The binder covers a mostly helical surface of an EthD domain-containing protein, where a nonpolar patch of leucine, valine and alanine is bordered by charged side chains.

Target sequence: MGLDKSPKNPTFEMLSEKAGGNRQPYYKIMFFLNKKPDISDEDFHKHWEMVHADLTVATKAFRDVSILRYVQYHQTTEIKTEASSLGLTCLPYDGCTEMYVKDLNDWKSFTDSPEFKSVLASDSRRFIGQASVMVGYESVIYGDAIPSLGGKDGVSRSDL

Starting binder: MDTEDLFAELYDRHSKKFKGNPDVLSRFSRKFLKFFNENEDDPDPDEILEAFEDWFEDFLRDLAAE

Here is the predicted structure of the unmutated complex.
């Protein structure tokens, strides 16, 4: 009667070394933004969410390239204050633009477009002071994937 | 001046006039995008500028009629 040498702490097979994790089939490009110093926090977030967002998705260039998902992540002063009161140290950015692409060349095609260079870039200079970029992939650990992007769910609540 | 630079300059200069009114600014931005797409192939900056001035006067007139 031999003992099976199973792993000491087996949990979820999809997170195992053999499975290789749960990497989603897209890149995520994150542009961490700071507002121009001479505009208010409120004006930055309003212009970005209401004016710049609408203008961006209205371009033919946006429709023609394969940007899979566009999300704005807003870190307002009120949110930073609330997070700080809970002991969190927030990064010193006003927000993050998240772009989901299958290929990084799709983003390059968008930024090379005439509409981007003449109109979107000009509008960005109205409210964005600085931008820093991070590019990576998502590994979904717990919760639902984005099905329209070919993603695979992580661990579900029913499996906990 | 490059025509791309001219469009960018026209956008920057005139969008500032609607500072503080995001609804009007959004309408300006969308209609400017249409103006850009209709005029981007014109190689003559003076013709672009003349067309813009006529277009902007119409935009202001339409805005005032509301």
């Amino acid at each position: 009667m031999g003992l099976d040498k199973s792993p000491k702490n087996p949990t979820f097979e999809m997170l195992s070394e053999k499975a290789g994790g749960n990497r989603q089939p897209y890149y995520k490009i994150m542009f961490f933004l700071n507002k121009k110093p001479d505009i208010s926090d409120e004006d930055f977030h309003k212009h970005w969410e209401m004016v710049h967002a609408d203008l961006t998705v209205a371009t033919k260039a946006f429709r023609d390239v394969s940007i899979l998902r566009y999300v704005q992540y807003h870190q307002t002063t009120e949110i930073k204050t609330e997070a700080s009161s809970l002991g969190l140290t927030c990064l010193p950015y006003d927000g993050c633009t998240e772009m989901y692409v299958k290929d990084l060349n799709d983003w390059k095609s968008f930024t090379d477009s005439p509409e981007f260079k003449s109109v979107l870039a000009s509008d960005s200079r109205r409210f964005i002071g600085q931008a820093s970029v991070m590019v990576g992939y998502e590994s979904v650990i717990y919760g639902d994937a984005i099905p329209s992007l070919g993603g695979k769910d992580g661990v579900s609540r029913s499996d906990l | 001046m490059d025509t791309e630079d001219l469009f960018a300059e026209l956008y920057d200069r005139h969008s500032k006039k609607f500072k503080g009114n995001p609804d009007v600014l959004s309408r300006f931005s969308r209609k400017f995008l249409k103006f850009f797409n209709e005029n981007e192939d014109d190689p003559d900056p003076d013709e672009i500028l003349e067309a813009f001035e006529d277009w902007f006067e119409d935009f202001l007139r339409d805005l005032a009629a509301e």

All structures and binding outcomes here are computed, and none was measured in an experiment.

Two binder helices meet this surface. Helix 1 follows the target from Lys117 to Arg126, while helix 2 covers the nonpolar patch around target Val51, Leu55, Ala58 and Val119. Each candidate is made from, and compared with, the baseline, meaning the best design so far.

## Candidate 1

Problem: What does L33K, in helix 2, do to predicted binding?

Solution: It is predicted to weaken binding greatly. Binder Leu33 nestles among target Leu55, Ala58, Thr59, Glu115 and Val119, and with lysine the binder cannot be placed reliably. Burying a charge in this largely nonpolar site is probably costly.

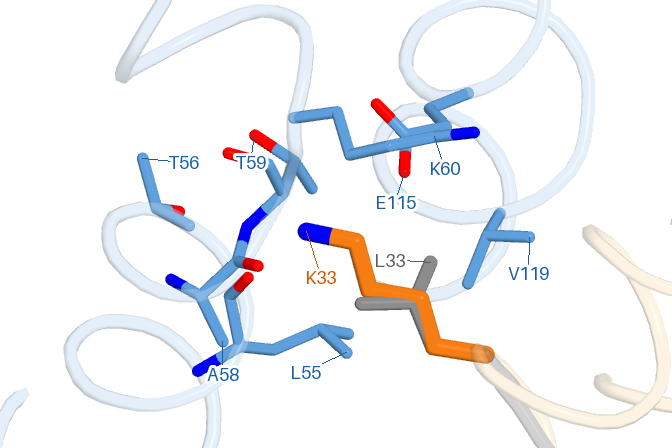
L33K is laid onto the earlier design's pose, with the old side chain gray, the new one orange and target residues, including Leu55 and Val119, blue. Dashes in these pictures mark polar contacts in a single prediction; the description keeps to bonds found in a majority of the models.

## Candidate 2

Problem: How does S29W, in helix 2, fare?

Solution: Predicted affinity is far lower. The binder's small Ser29 rests against target Leu55, whereas tryptophan leaves the binding arrangement uncertain. There is likely too little room for its rings.

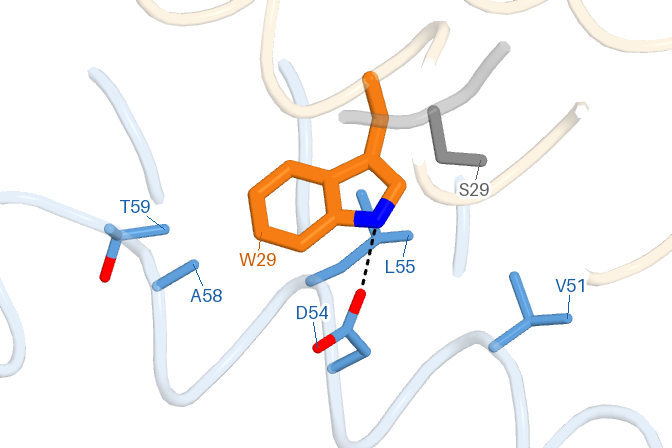
S29W is shown with target Val51, Leu55 and Ala58.

## Candidate 3

Problem: What follows from R30V in helix 2?

Solution: The candidate is inferior by the score. Binder Arg30 lies against target Asp54 and Ala58, forming a salt bridge with the aspartate. Valine touches both but has no charge, suggesting that the bridge matters.

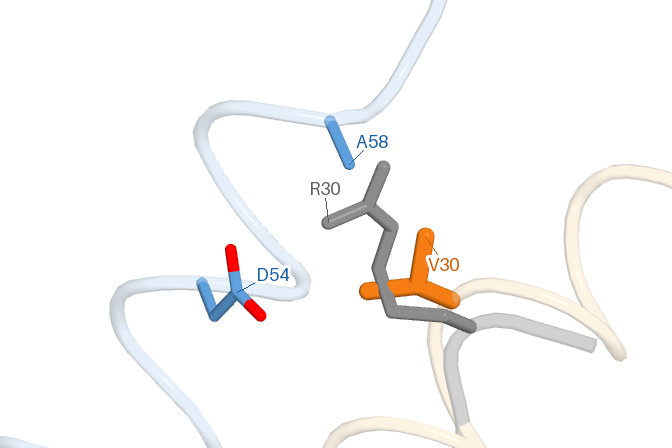
R30V appears beside target Asp54 and Ala58.

## Candidate 4

Problem: How does E4L, in helix 1, compare with the baseline?

Solution: It is predicted to strengthen binding. Binder Glu4 contacts target Lys117, while leucine also reaches Pro114 and Ser118. The binder's backbone at positions 4 and 8 gains hydrogen bonds to target Ser118, so a nonpolar side chain may let this end of the helix settle closer. E4L joins the baseline.

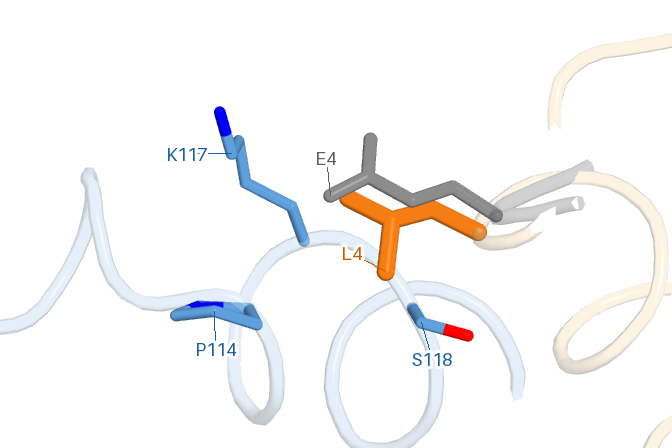
E4L is shown with target Pro114, Lys117 and Ser118.

## Candidate 5

Problem: What is the effect of F32G in helix 2?

Solution: Predicted affinity is much lower. Binder Phe32 leans on target Val119, and no dependable complex emerges with glycine. Losing the ring removes nonpolar contact, and glycine may also loosen the helix.

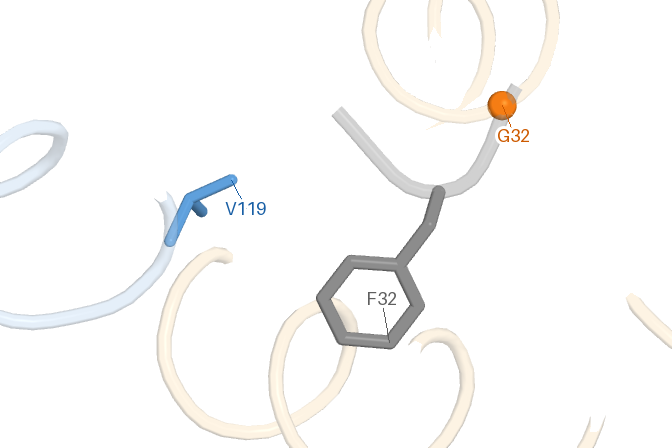
F32G appears next to target Val119.

## Candidate 6

Problem: What does S15A, in helix 1, do?

Solution: Predicted affinity is higher. Binder Ser15 hydrogen-bonds to target Arg126. Alanine simply rests against that arginine, which now forms a salt bridge with binder Asp12, while binder Pro22 loses contact with target Lys46. The new bridge and alanine's preference for helices plausibly outweigh the losses. The baseline now carries E4L+S15A.

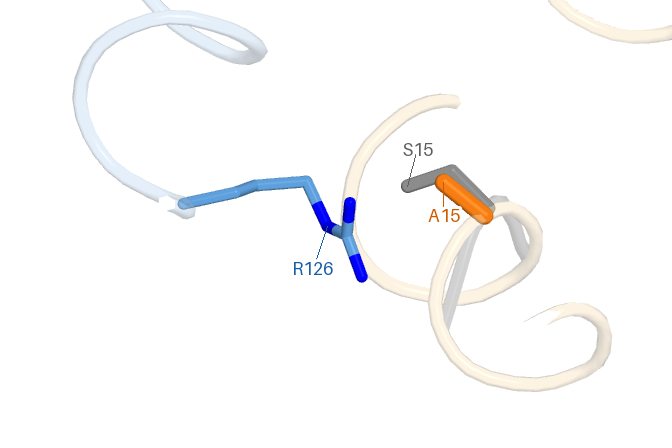
S15A is drawn with target Arg126.

## Candidate 7

Problem: Does S26R, in helix 2, change predicted affinity?

Solution: It stays about level. Binder Ser26 touches target Val51, and arginine extends to Asp54 as well, without a salt bridge. Binder Leu33 loses contact with target Val119, perhaps offsetting the gain. The mutation is not kept.

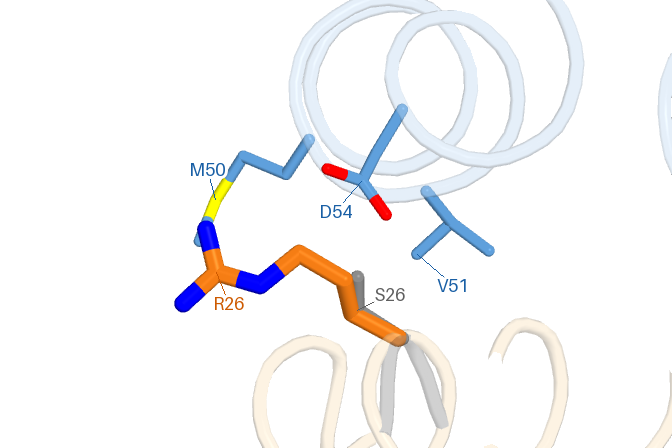
S26R is shown with target Met50, Val51 and Asp54.

## Candidate 8

Problem: How does D12E, in helix 1, fare?

Solution: It is far inferior by the score. Binder Asp12 pairs with target Arg126, but the longer glutamate bridges to Arg125 instead. The backbone of binder Ala8 also loses its hydrogen bond to target Ser122. Reach apparently matters even when charge is preserved.

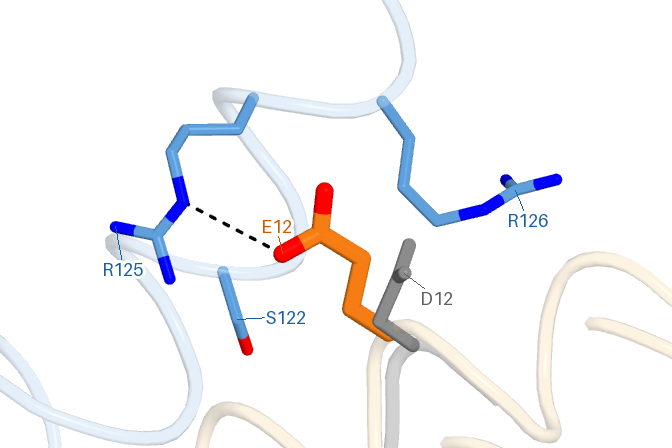
D12E appears with target Ser122, Arg125 and Arg126.

## Candidate 9

Problem: What follows from L33E in helix 2?

Solution: Binding is predicted to weaken sharply. Leucine's fit against target Leu55, Val119 and their neighbors gives way to an uncertain placement of the binder. As with lysine, charge probably suits this site poorly, and target Glu115 may add repulsion.

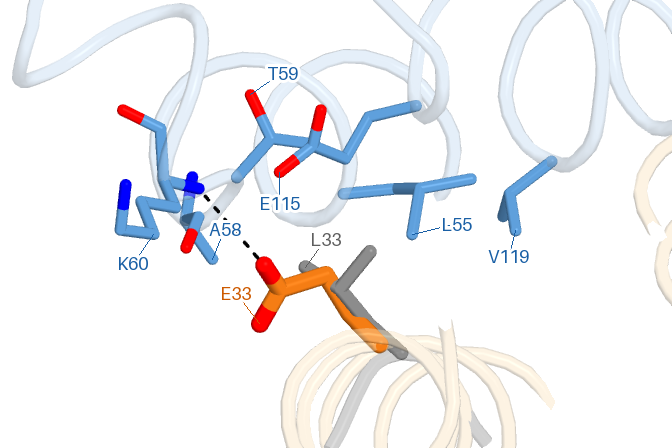
L33E is drawn among target Leu55, Glu115 and Val119.

## Candidate 10

Problem: How does D12T, in helix 1, compare with the baseline?

Solution: Predicted affinity is far lower. The salt bridge from binder Asp12 to target Arg126 disappears, and threonine only grazes target Ser122. Together with D12E, this points to the value of that particular pairing.

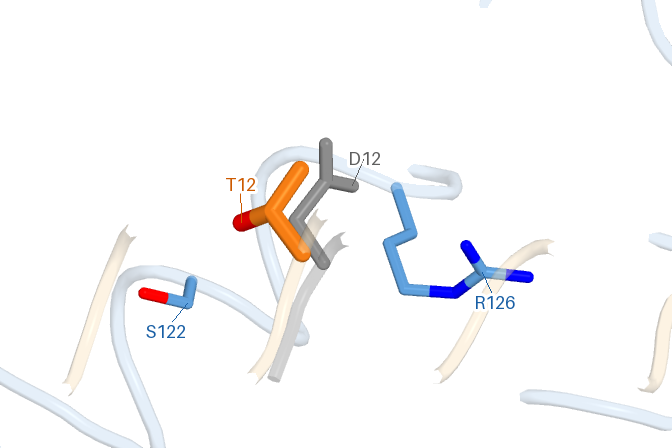
D12T is shown with target Ser122 and Arg126.

## Candidate 11

Problem: What is the effect of R30Q in helix 2?

Solution: It is predicted to weaken binding. Glutamine trades arginine's salt bridge for hydrogen bonds to the side chain and backbone of target Asp54, and loses contact with target Ala58. Binder Ser26 also gains a hydrogen bond to that aspartate, yet these neutral partners seem unable to replace arginine.

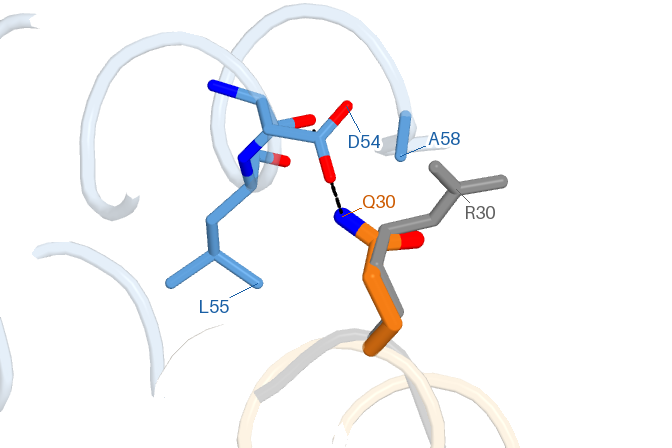
R30Q appears with target Asp54, Leu55 and Ala58.

## Candidate 12

Problem: What does S29A, in helix 2, do?

Solution: Predicted affinity is essentially unchanged. Alanine meets target Leu55 just as serine does. Given the tryptophan result, small size seems more important here than the hydroxyl. The baseline keeps serine.

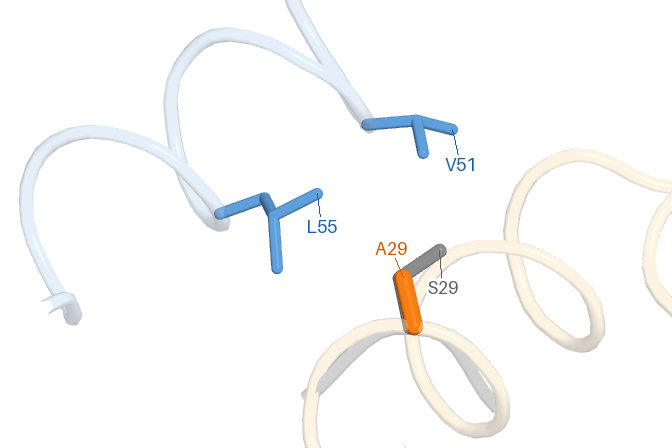
S29A is drawn beside target Val51 and Leu55.

## Candidate 13

Problem: Does F7L, in helix 1, change predicted affinity?

Solution: Yes, predicted affinity is much lower. Binder Phe7 only brushes target Ser118, and leucine makes no lasting contact, so direct contacts explain little. However, binder Leu4 loses contact with that serine, and both backbone hydrogen bonds to it vanish. New contacts from binder Asp12 to target Ser122 and binder Pro22 to target Lys46 do not compensate. The ring may help position helix 1.

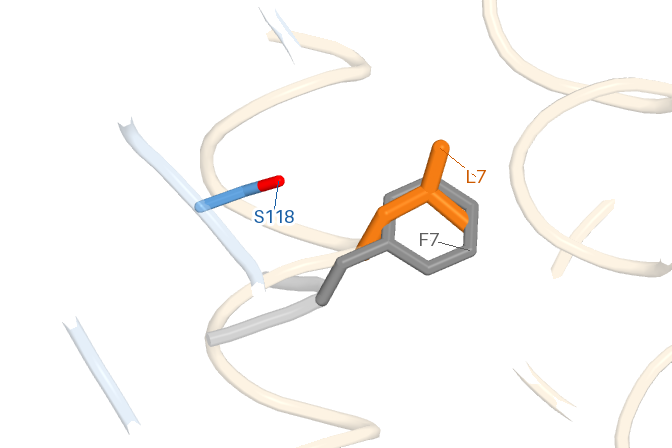
F7L is shown with target Ser118.

## Candidate 14

Problem: How does N37E, in helix 2, fare?

Solution: By the score, it is inferior. Binder Asn37 touches target Lys60 and hydrogen-bonds to target Glu115. Glutamate bonds to the lysine's backbone but puts negative charge near Glu115, as binder Glu40 now does too. Repulsion is a likely cause, and binder Leu33 also loses contact with target Glu115 and Val119.

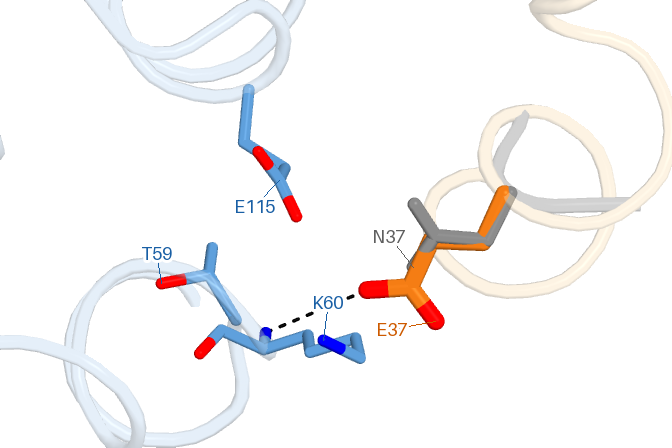
N37E appears with target Thr59, Lys60 and Glu115.

## Candidate 15

Problem: What follows from F36G in helix 2?

Solution: The mutation is predicted to weaken binding severely. Binder Phe36 spreads across target Pro114, Glu115, Ser118 and Val119, and glycine yields no trustworthy bound structure. Lost packing and a more flexible helix could both contribute.

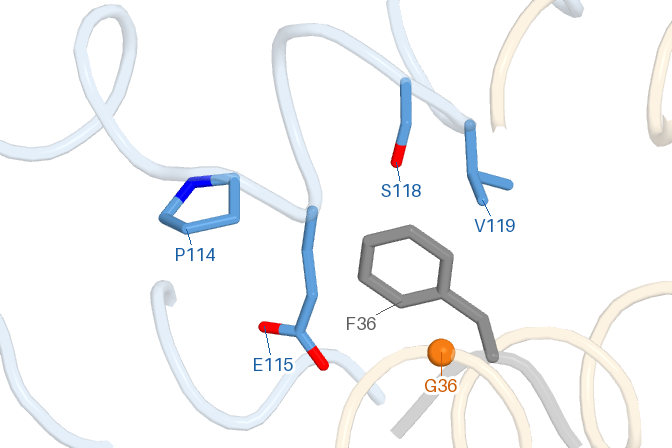
F36G is drawn with target Pro114, Glu115, Ser118 and Val119.

## Candidate 16

Problem: How does L33Y, in helix 2, compare with the baseline?

Solution: It is far inferior by the score. Leucine fits between target Leu55, Ala58 and Val119, but with tyrosine the binder's position is unresolved. Tyrosine is uncharged, so the site probably selects for size and shape as well as nonpolar character.

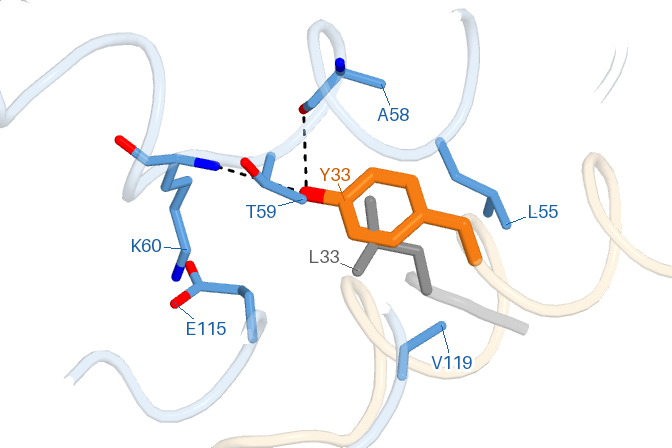
L33Y is shown among target Leu55, Ala58 and Val119.

## Candidate 17

Problem: What is the effect of L25E in helix 2?

Solution: Predicted affinity is lower. Binder Leu25 contacts target His47 and Val51. Glutamate keeps the valine, loses the histidine and forms a salt bridge with target Arg126, which gives up binder Asp12. The new bridge seems merely to displace an existing one at the cost of packing.

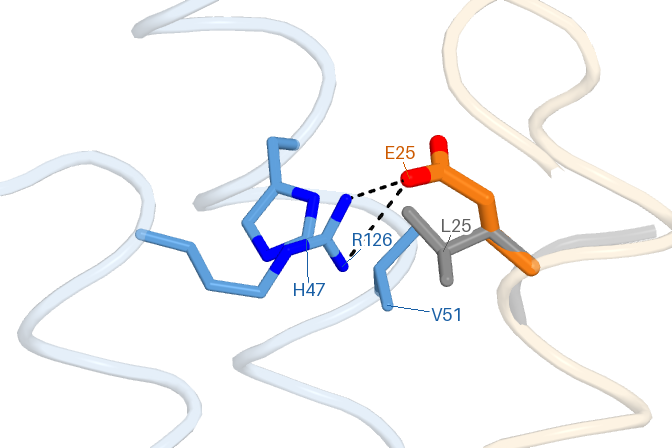
L25E appears with target His47, Val51 and Arg126.

## Candidate 18

Problem: How does D23S, in helix 2, fare?

Solution: It is comparable by the score. Binder Asp23 skims target Met50, and serine has no consistent partner, as befits a peripheral position. Binder Leu33 loses contact with target Val119 at no evident net cost. The baseline stands.

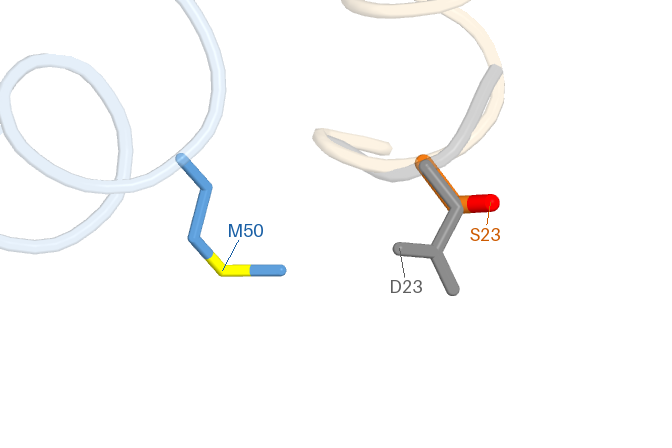
D23S is drawn with target Met50.

## Candidate 19

Problem: What does R30Y, in helix 2, do?

Solution: It is predicted to weaken binding greatly. Tyrosine retains arginine's contact with target Ala58 but loses Asp54 altogether. Valine and glutamine both still touch that aspartate, which may explain their milder penalties.

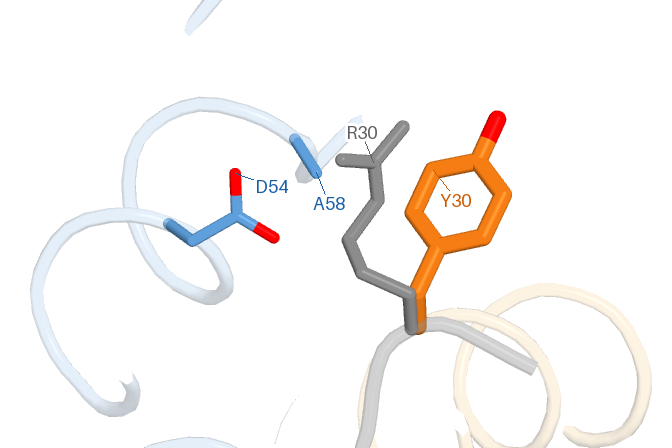
R30Y is shown beside target Asp54 and Ala58.

## What the target wants

The best design carries E4L+S15A. It is far superior to the start by the score, and its interface is predicted with confidence.

Final binder: MDTLDLFAELYDRHAKKFKGNPDVLSRFSRKFLKFFNENEDDPDPDEILEAFEDWFEDFLRDLAAE

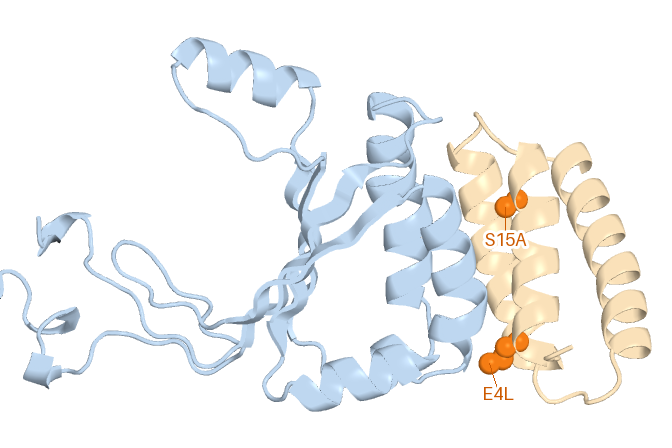
The whole final complex shows the target in pale blue and the binder in pale orange, with the E4L+S15A side chains as orange spheres.

On binder helix 2, the predictions favor a nonpolar core: Leu33 between target Leu55 and Val119, Phe32 and Phe36 against target Val119, and Leu25 against target His47 and Val51. Binder position 29 does best with a small residue, serine or alanine. Around this core, binder Arg30 supplies a positive partner for target Asp54, and binder Asn37 a neutral hydrogen bond to target Glu115.

On binder helix 1, they favor leucine at position 4 near target Pro114 and Ser118, alanine at 15, and aspartate at 12 to pair with target Arg126. Binder Phe7 is worth keeping despite its scant contact. Binder Tyr11 hydrogen-bonds to target Asp123, though no candidate tests it. Binder positions 23 and 26 tolerate the substitutions tried.

The predictions disfavor charge or a bulky ring at binder position 33, bulk at 29, glycine at 32 or 36, and acidic residues at 25 or 37. They also argue against disturbing the salt bridges to target Asp54 and Arg126, even in exchange for new polar contacts.